# Binder design notes: a bacterial DUF2237 domain-containing protein

The residue that gives this site its character is an arginine in a loop, with a second arginine two positions further along and a third in another loop. Close to these positive charges lies a greasy helical patch of leucine and isoleucine. A binder here has to deal with both kinds of surface.

The target is a DUF2237 domain-containing protein from bacteria, and the binder is a 63-residue minibinder built from three helices.

Target: MKQNLLGEPLQTCSHMPLTGFYRDGLCRTDEHDRGRHVVCAQMTEHFLDFSKAQGNDLSTPIQPHFPGLKPGDFWCLCALRWIEAYQAGLAPKIRFAATDQALLQYIDMASLRPYALDIN

Starting binder: QTEAEKQQKQLVKAFKNFLKLMKKYNQPKEDIKEFKSAIKQLKKAKTLEEYNAAYEEARKITH

The predicted pose of the binder on its target:
Amino acid sequence: MKQNLLGEPLQTCSHMPLTGFYRDGLCRTDEHDRGRHVVCAQMTEHFLDFSKAQGNDLSTPIQPHFPGLKPGDFWCLCALRWIEAYQAGLAPKIRFAATDQALLQYIDMASLRPYALDIN
Amino acid sequence: QTEAEKQQKQLVKAFKNFLKLMKKYNQPKEDIKEFKSAIKQLKKAKTLEEYNAAYEEARKITH
Repeated sequence: MKQNLLGEPLQTCSHMPLTGFYRDGLCRTDEHDRGRHVVCAQMTEHFLDFSKAQGNDLSTPIQPHFPGLKPGDFWCLCALRWIEAYQAGLAPKIRFAATDQALLQYIDMASLRPYALDIN
Repeated sequence: QTEAEKQQKQLVKAFKNFLKLMKKYNQPKEDIKEFKSAIKQLKKAKTLEEYNAAYEEARKITH
């Protein structure tokens, strides 16, 4: 079982909308997931607008394959897309328990901690 | 433009912008090469079957 940012078994990110590279609700990754869909993030209007401006429109449905996201939805973001938003000051907050520890290959825990929805 | 053609253009844009991120963050050359190939396949899609295959590759990168 993949481990999350807390060193525990990875928890489900979302089934509604159904997310994950394998569309199983888990932000887990392997050698087939070139996008590294590891970041369980809660969508905000600001992030969705930013992502659209960067060419990754997550708001518009692509039926039947992609539902389009609204503020409040949880989604497994590609690591580099979250990092892009982080550098711009627009990164959404993340659920650590549902985020694969592989994200630590890109950014350290101290930088991530202010974005946590589920730690004290 | 048809809805499929609009979605194709949207996905090509997403691929190209993600490729820029991969280069910026020094991702492995082989991964960059594969993403370039995925962009090429998406741009070349002319049939519904080719488009659906290209969408599944784009989904792996952008969604």

The loop arginines are the target's R34, R36 and R23, and the greasy patch centres on L80 and I83. In the starting design, helix 1 of the binder lies along the patch through F18, L21 and Y25. E34 on helix 2 forms a salt bridge with R34, and the end of helix 3 sits near F21, H37 and W75.

All the structures and outcomes below are computed; nobody has measured them. Each round makes one change to the baseline, the best design so far, and the change is kept only if the new design ranks higher.

## 1. H63->Y

This round swaps the binder's last residue, H63, for tyrosine, and predicted binding is about the same. The baseline stays as it is. H63 lies against the target's I62 and F66, while its backbone hydrogen-bonds to W75. Y63 keeps both side-chain neighbours and adds L58, but its backbone now bonds to H37 instead. Elsewhere, the binder's D31 gains a salt bridge with R34. One aromatic ring replaces another, which may be why little changes.

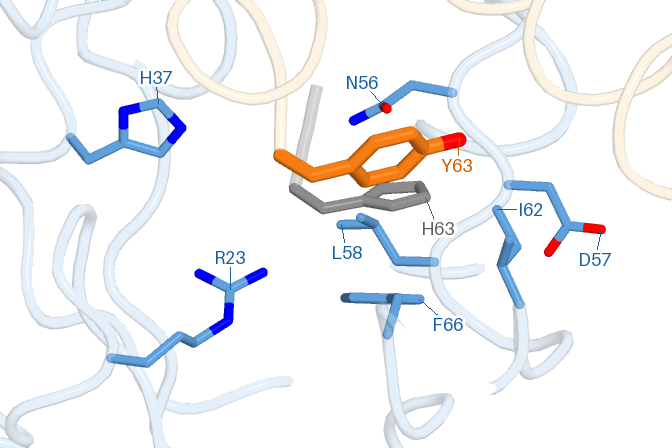
Close-up of H63->Y, with the old side chain in gray, the new one in orange and target residues R23, H37, N56, D57, L58, I62 and F66 in blue. Throughout, dashed lines are the polar contacts of just the one model drawn; the discussion ignores those that don't recur across predictions.

## 2. Q10->V

On helix 1, Q10 becomes valine. The design ranks level with the baseline, which is not replaced. Q10 has only marginal contact with the target's G55, D57, T60 and I62, and V10 keeps just a slight touch on G55. D31 again picks up a salt bridge with R34. Position 10 seems to sit at the margin of the interface, so its polarity probably matters little.

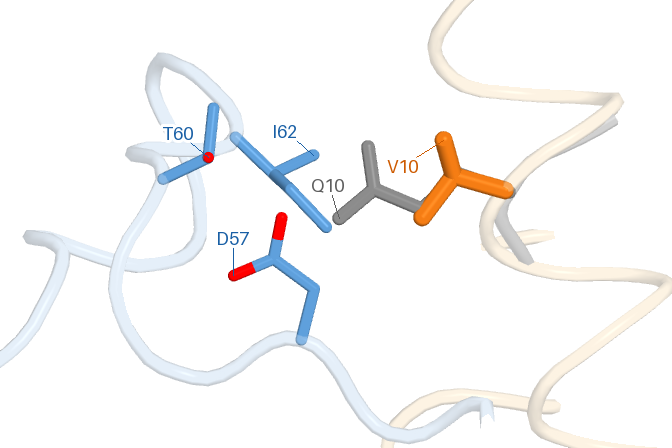
Close-up of Q10->V beside target residues D57, T60 and I62.

## 3. Y25->K

Here Y25, near the end of helix 1, is replaced by lysine, and the change is predicted to impair binding. The baseline carries on without it. Y25 rests its ring on the target's L80 and I83. With K25 the model no longer settles on a dependable placement for the binder, so there are no new contacts to read. A likely reason is that a charged, flexible chain is a poor cover for two greasy residues.

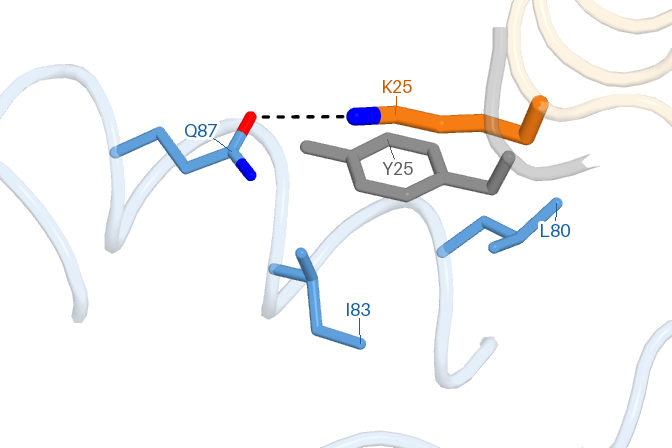
Close-up of Y25->K near target residues L80, I83 and Q87.

## 4. Y55->F

The change removes only a hydroxyl group, from Y55 on helix 3. Predicted binding holds steady, and the baseline is kept. Y55 touches the target's I62 and H65; F55 keeps H65 but loses I62. Nearby, the backbone of K60 gains a hydrogen bond with the backbone of R34, and the backbone of T62 gains one to H37. The lost hydroxyl makes no listed hydrogen bond in the baseline, which may explain why its absence costs so little.

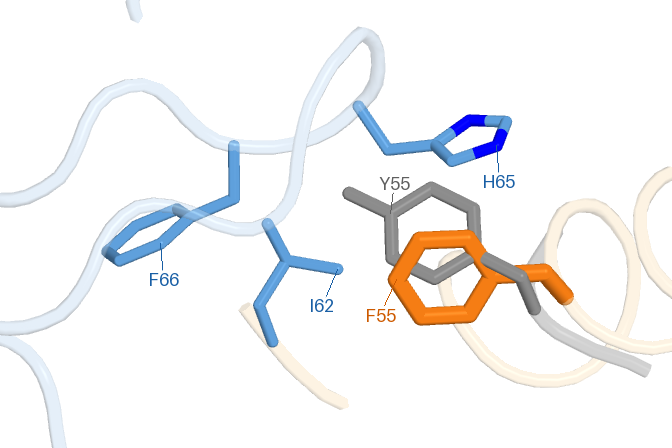
Close-up of Y55->F with target residues I62, H65 and F66.

## 5. K60->P

Proline replaces K60 near the end of helix 3, and the result is no clear shift in predicted binding. The baseline is unchanged. K60 leans on the target's F21, and its backbone hydrogen-bonds to H37. P60 keeps that backbone bond but gives up F21, which the binder's R59 now covers. R59 also moves out of its unfavorable closeness to R23, and N52 gains a hydrogen bond to H65. The surviving backbone bond suggests that the lysine side chain is not essential here.

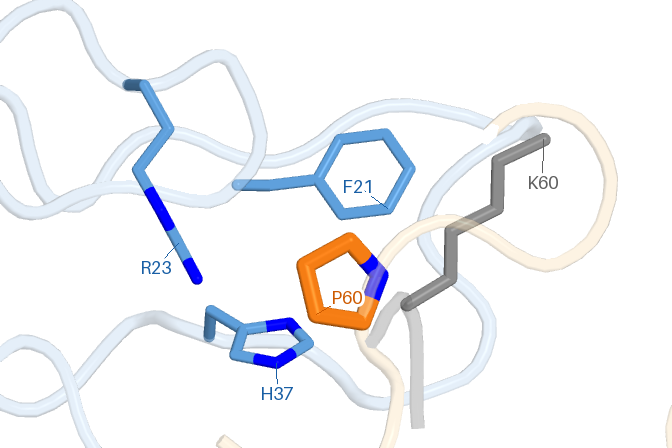
Close-up of K60->P around target residues F21, R23 and H37.

## 6. F18->Q

In the middle of helix 1, F18 becomes glutamine, and the design ranks lower than the baseline, which stays in place. F18 reaches four target residues: G35, C78, L80 and R81. Once it is glutamine, the predicted complex has no reliable arrangement, so the fate of each contact is unknown. The plainest inference is that a polar side chain cannot replace a large aromatic one against this largely nonpolar surface.

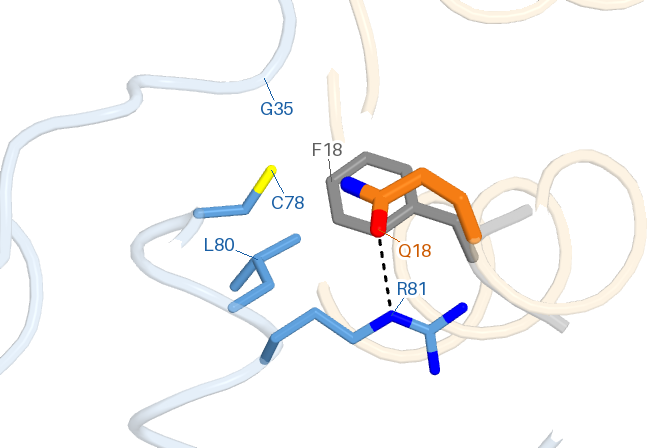
Close-up of F18->Q at target residues G35, C78, L80 and R81.

## 7. F18->S

The same position is tried with serine, and predicted binding is weaker than the baseline's. F18 is retained. The contacts at stake are again G35, C78, L80 and R81, and again the binder is not placed with any confidence. Serine is both small and polar, so it probably leaves uncovered most of what the phenylalanine ring covers. Together with the glutamine result, this points to a need for greasy bulk at position 18.

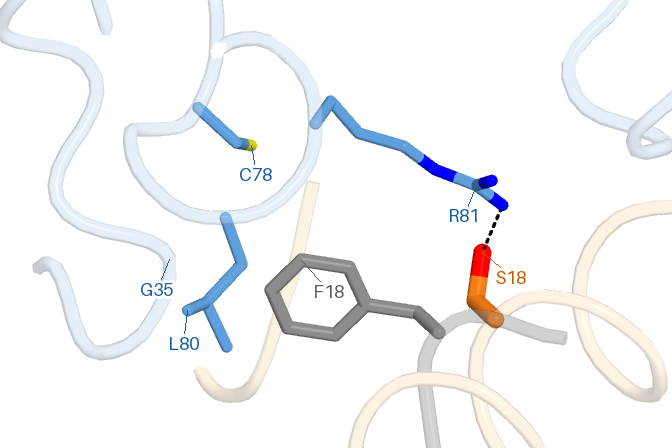
Close-up of F18->S at target residues G35, C78, L80 and R81.

## 8. L21->I

L21, one helical turn after F18, becomes isoleucine. This gentle-looking change is predicted to impair binding, and the baseline keeps its leucine. L21 sits against the target's L80, R81 and E84. With I21 the model gives no trustworthy pose. The two side chains have the same atoms and are equally greasy but branch at different points, so shape is the likeliest cause, though the contacts cannot confirm it.

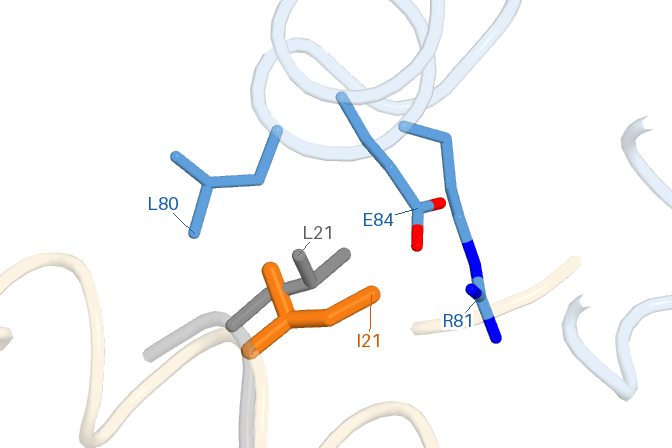
Close-up of L21->I with target residues L80, R81 and E84.

## 9. I61->M

Near the end of helix 3, I61 is exchanged for methionine. The new design ranks on a par with the baseline, so nothing is carried forward. I61 only grazes the target's G35, H37 and C78, whereas M61 lies against R34. The backbone of T62 also gains a hydrogen bond to H37. One greasy side chain replaces another, and the extra contact with R34 does not show up as stronger predicted binding.

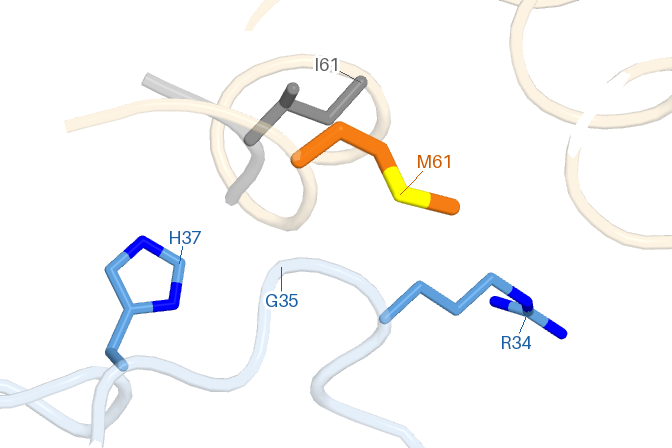
Close-up of I61->M near target residues R34, G35 and H37.

## 10. R59->Q

This change takes the positive charge off R59 on helix 3, and predicted binding barely moves. The baseline stands. R59's side chain hydrogen-bonds to the backbone of the target's F21, but its charge sits close to the like charge of R23. Q59 loses the bond to F21 and forms one to R23 instead, while the backbone of H63 gains a bond to H37. Relief from repulsion and the loss of a bond may roughly cancel.

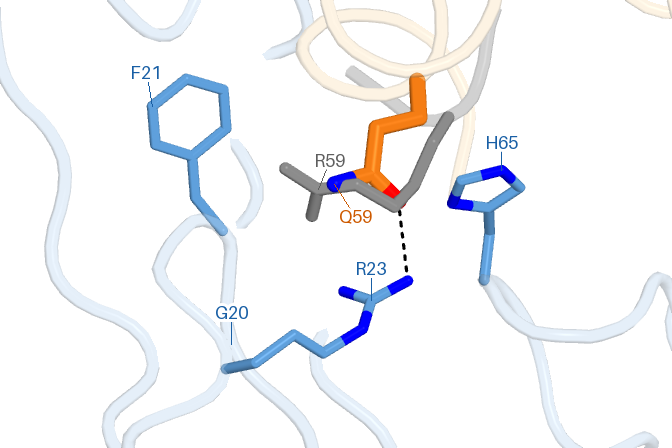
Close-up of R59->Q with target residues G20, F21, R23 and H65.

## 11. H63->E

The binder's last residue changes again, this time from histidine to glutamate. The design ranks far higher and becomes the new baseline. H63 touches I62 and F66; E63 forms a salt bridge with the target's R23, stays on F66 and adds W75, with the backbone bond to W75 intact. The whole binder also shifts. L11 and F15 now meet G55 and A14 meets Q54, while Q7 leaves I62, A14's backbone bond to R81 goes, and so does N17's bond to the backbone of Q54. A negative charge opposite R23 is the likeliest source of the gain, though the shift may contribute.

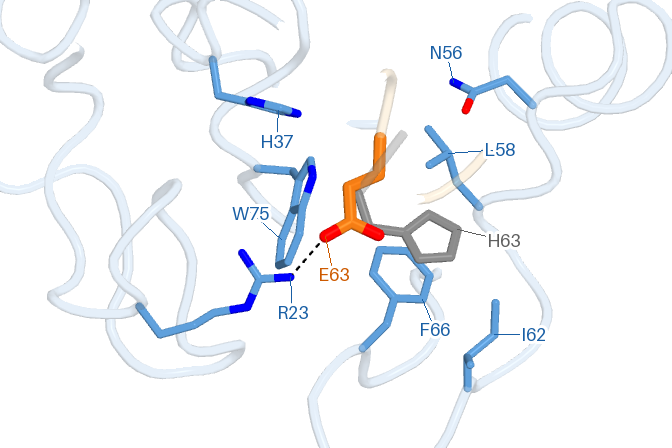
Close-up of H63->E with target residues R23, H37, N56, L58, I62, F66 and W75.

## 12. L21->F

With E63 now in the baseline, L21 becomes phenylalanine, and predicted binding is weaker. The change is dropped. L21 now rests on the target's L80 and E84. F21 on the binder keeps both and also reaches I83 and Q87, so the local contacts grow. Farther away, R59 loses I62 and I61 loses R34. The larger ring may fit only by disturbing the rest of the interface, which would agree with the sensitivity to shape seen with isoleucine.

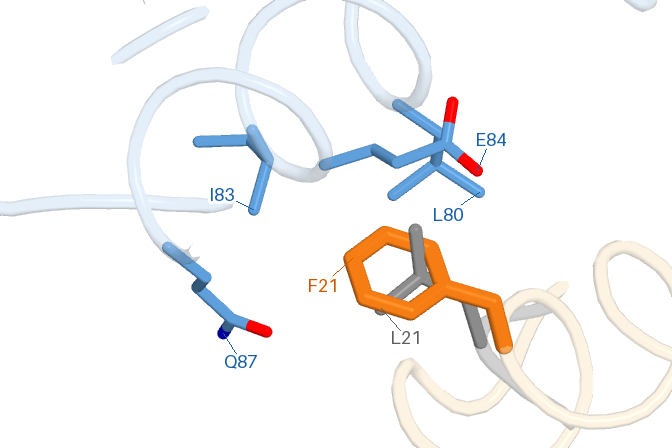
Close-up of L21->F with target residues L80, I83, E84 and Q87.

## 13. D31->P

Proline replaces D31 near the start of helix 2, and the design ranks lower. The aspartate stays in the baseline, where it touches the target's R34 and forms a salt bridge with it. P31 still touches R34 but has no charge to pair with it, and I61 loses its own contact with R34. The missing salt bridge is a reasonable explanation, but proline also alters the backbone, and this single change cannot separate the two effects.

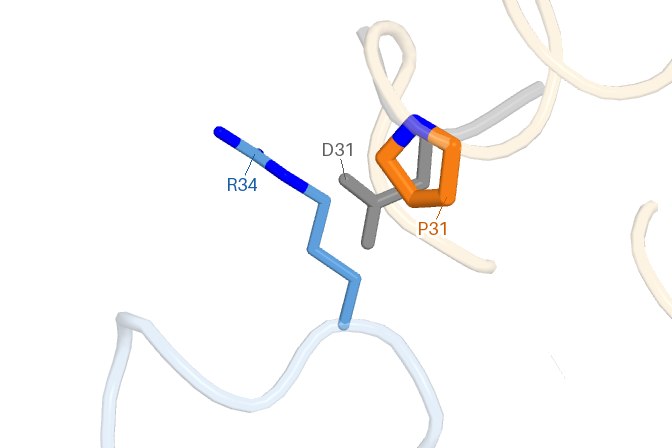
Close-up of D31->P at target residue R34.

## 14. Q27->Y

In the loop between helices 1 and 2, Q27 becomes tyrosine. The change is predicted to improve binding and joins E63 in the baseline. Q27 touches only the target's L80; Y27 covers L80, R36 and Y106. Around it, F18 regains C78, E30 forms a salt bridge with R34, and D31 forms one with R36. A few contacts go in exchange: A14 with Q54, F15 with G55, and L21 with L80. A broad aromatic side chain probably suits this mixed spot better than glutamine.

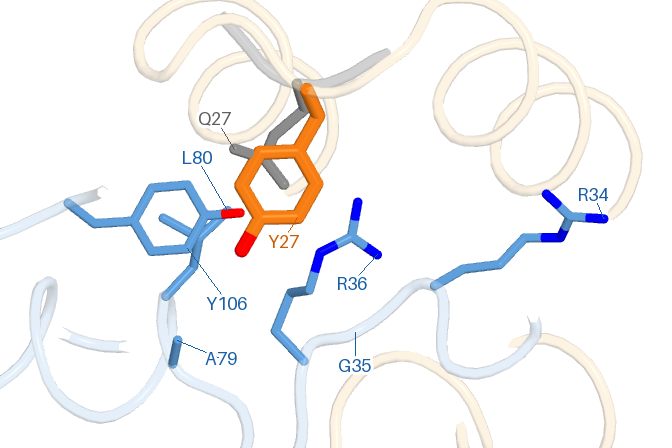
Close-up of Q27->Y with target residues R34, G35, R36, A79, L80 and Y106.

## 15. I61->F

I61 is tested once more, now as phenylalanine, and predicted binding is weaker than the baseline's. Isoleucine remains. I61 touches the target's R34, and its backbone hydrogen-bonds to H37. F61 keeps R34 but loses that bond, which the backbone of E63 takes up. E34 gains a salt bridge with R34, and K60's backbone bonds with that of G35. Against this, E30 loses its salt bridge with R34, D31 its packing there, and F18 its contact with C78. The ring's extra bulk may be what unsettles these neighbours.

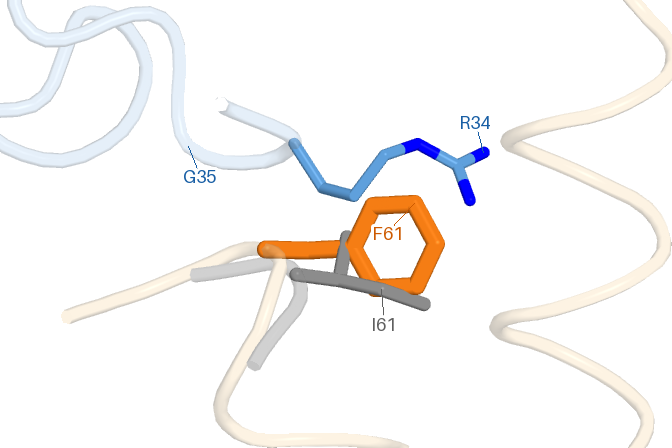
Close-up of I61->F with target residues R34 and G35, the old binder being laid onto the new pose.

## 16. E63->R

The last residue has its charge reversed, from glutamate to arginine, and the design ranks far lower. E63 is kept. It holds a salt bridge with the target's R23, touches F66 and bonds to W75 through its backbone. R63 has none of these, only a backbone bond to H37. F18 loses C78, Y25 its hydrogen bond to Q87, and Y27 its contact with R36, though A14, F15 and E34 each gain a contact. Putting a positive charge near R23 is the probable cause.

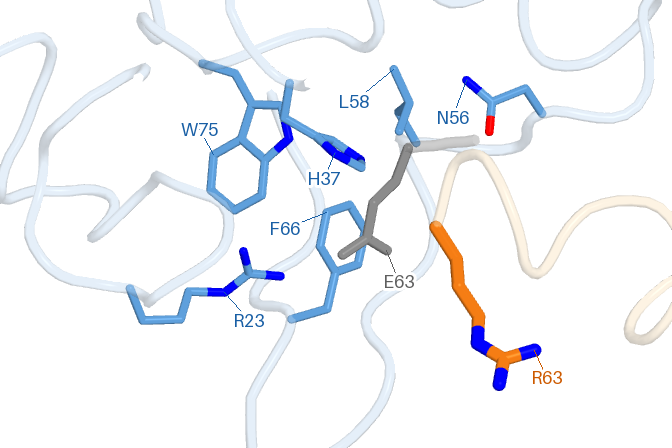
Close-up of E63->R with target residues R23, H37, N56, L58, F66 and W75.

## The resulting design

The best design carries two changes from the start, Q27->Y and H63->E, and is predicted to bind far more strongly than the starting binder.

Final binder: QTEAEKQQKQLVKAFKNFLKLMKKYNYPKEDIKEFKSAIKQLKKAKTLEEYNAAYEEARKITE

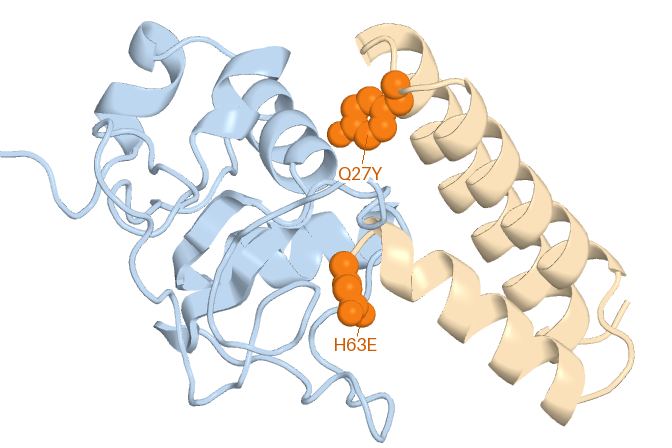
The whole final complex, with the target in pale blue, the binder in pale orange and the side chains that differ from the start shown as orange spheres.

## What this target wants from a binder

The predictions favor a greasy, well-shaped helix 1. Position 18 needs a large nonpolar side chain to cover C78, L80 and R81; both polar replacements rank lower. Position 21 favors leucine itself, since neither isoleucine nor phenylalanine serves as well. Position 25 favors tyrosine over lysine, against L80, I83 and Y106. At position 27, an aromatic residue that spans L80, R36 and Y106 is preferred to glutamine.

Around the arginines, the predictions favor negative charge. E63 opposite R23 is the clearest case: glutamate ranks far above histidine, tyrosine does no better than histidine, and arginine falls far below glutamate. E30 and D31 pair with R34 and R36 in the final model, but support for them is thinner. E30 is never changed, and D31 is tested only with proline, which alters more than charge.

Position 61 accepts isoleucine or methionine in the starting design, but phenylalanine is disfavored later on. Positions 10, 55, 59 and 60 tolerate the single replacement tried at each, though only in the starting design, so they look like places to adjust other properties with care.

What to avoid, then, is polar or charged side chains against the L80 patch, positive charge near R23, and extra bulk where the fit is already close. More contacts at one residue do not guarantee a better design: L21->F gains neighbours and still ranks lower.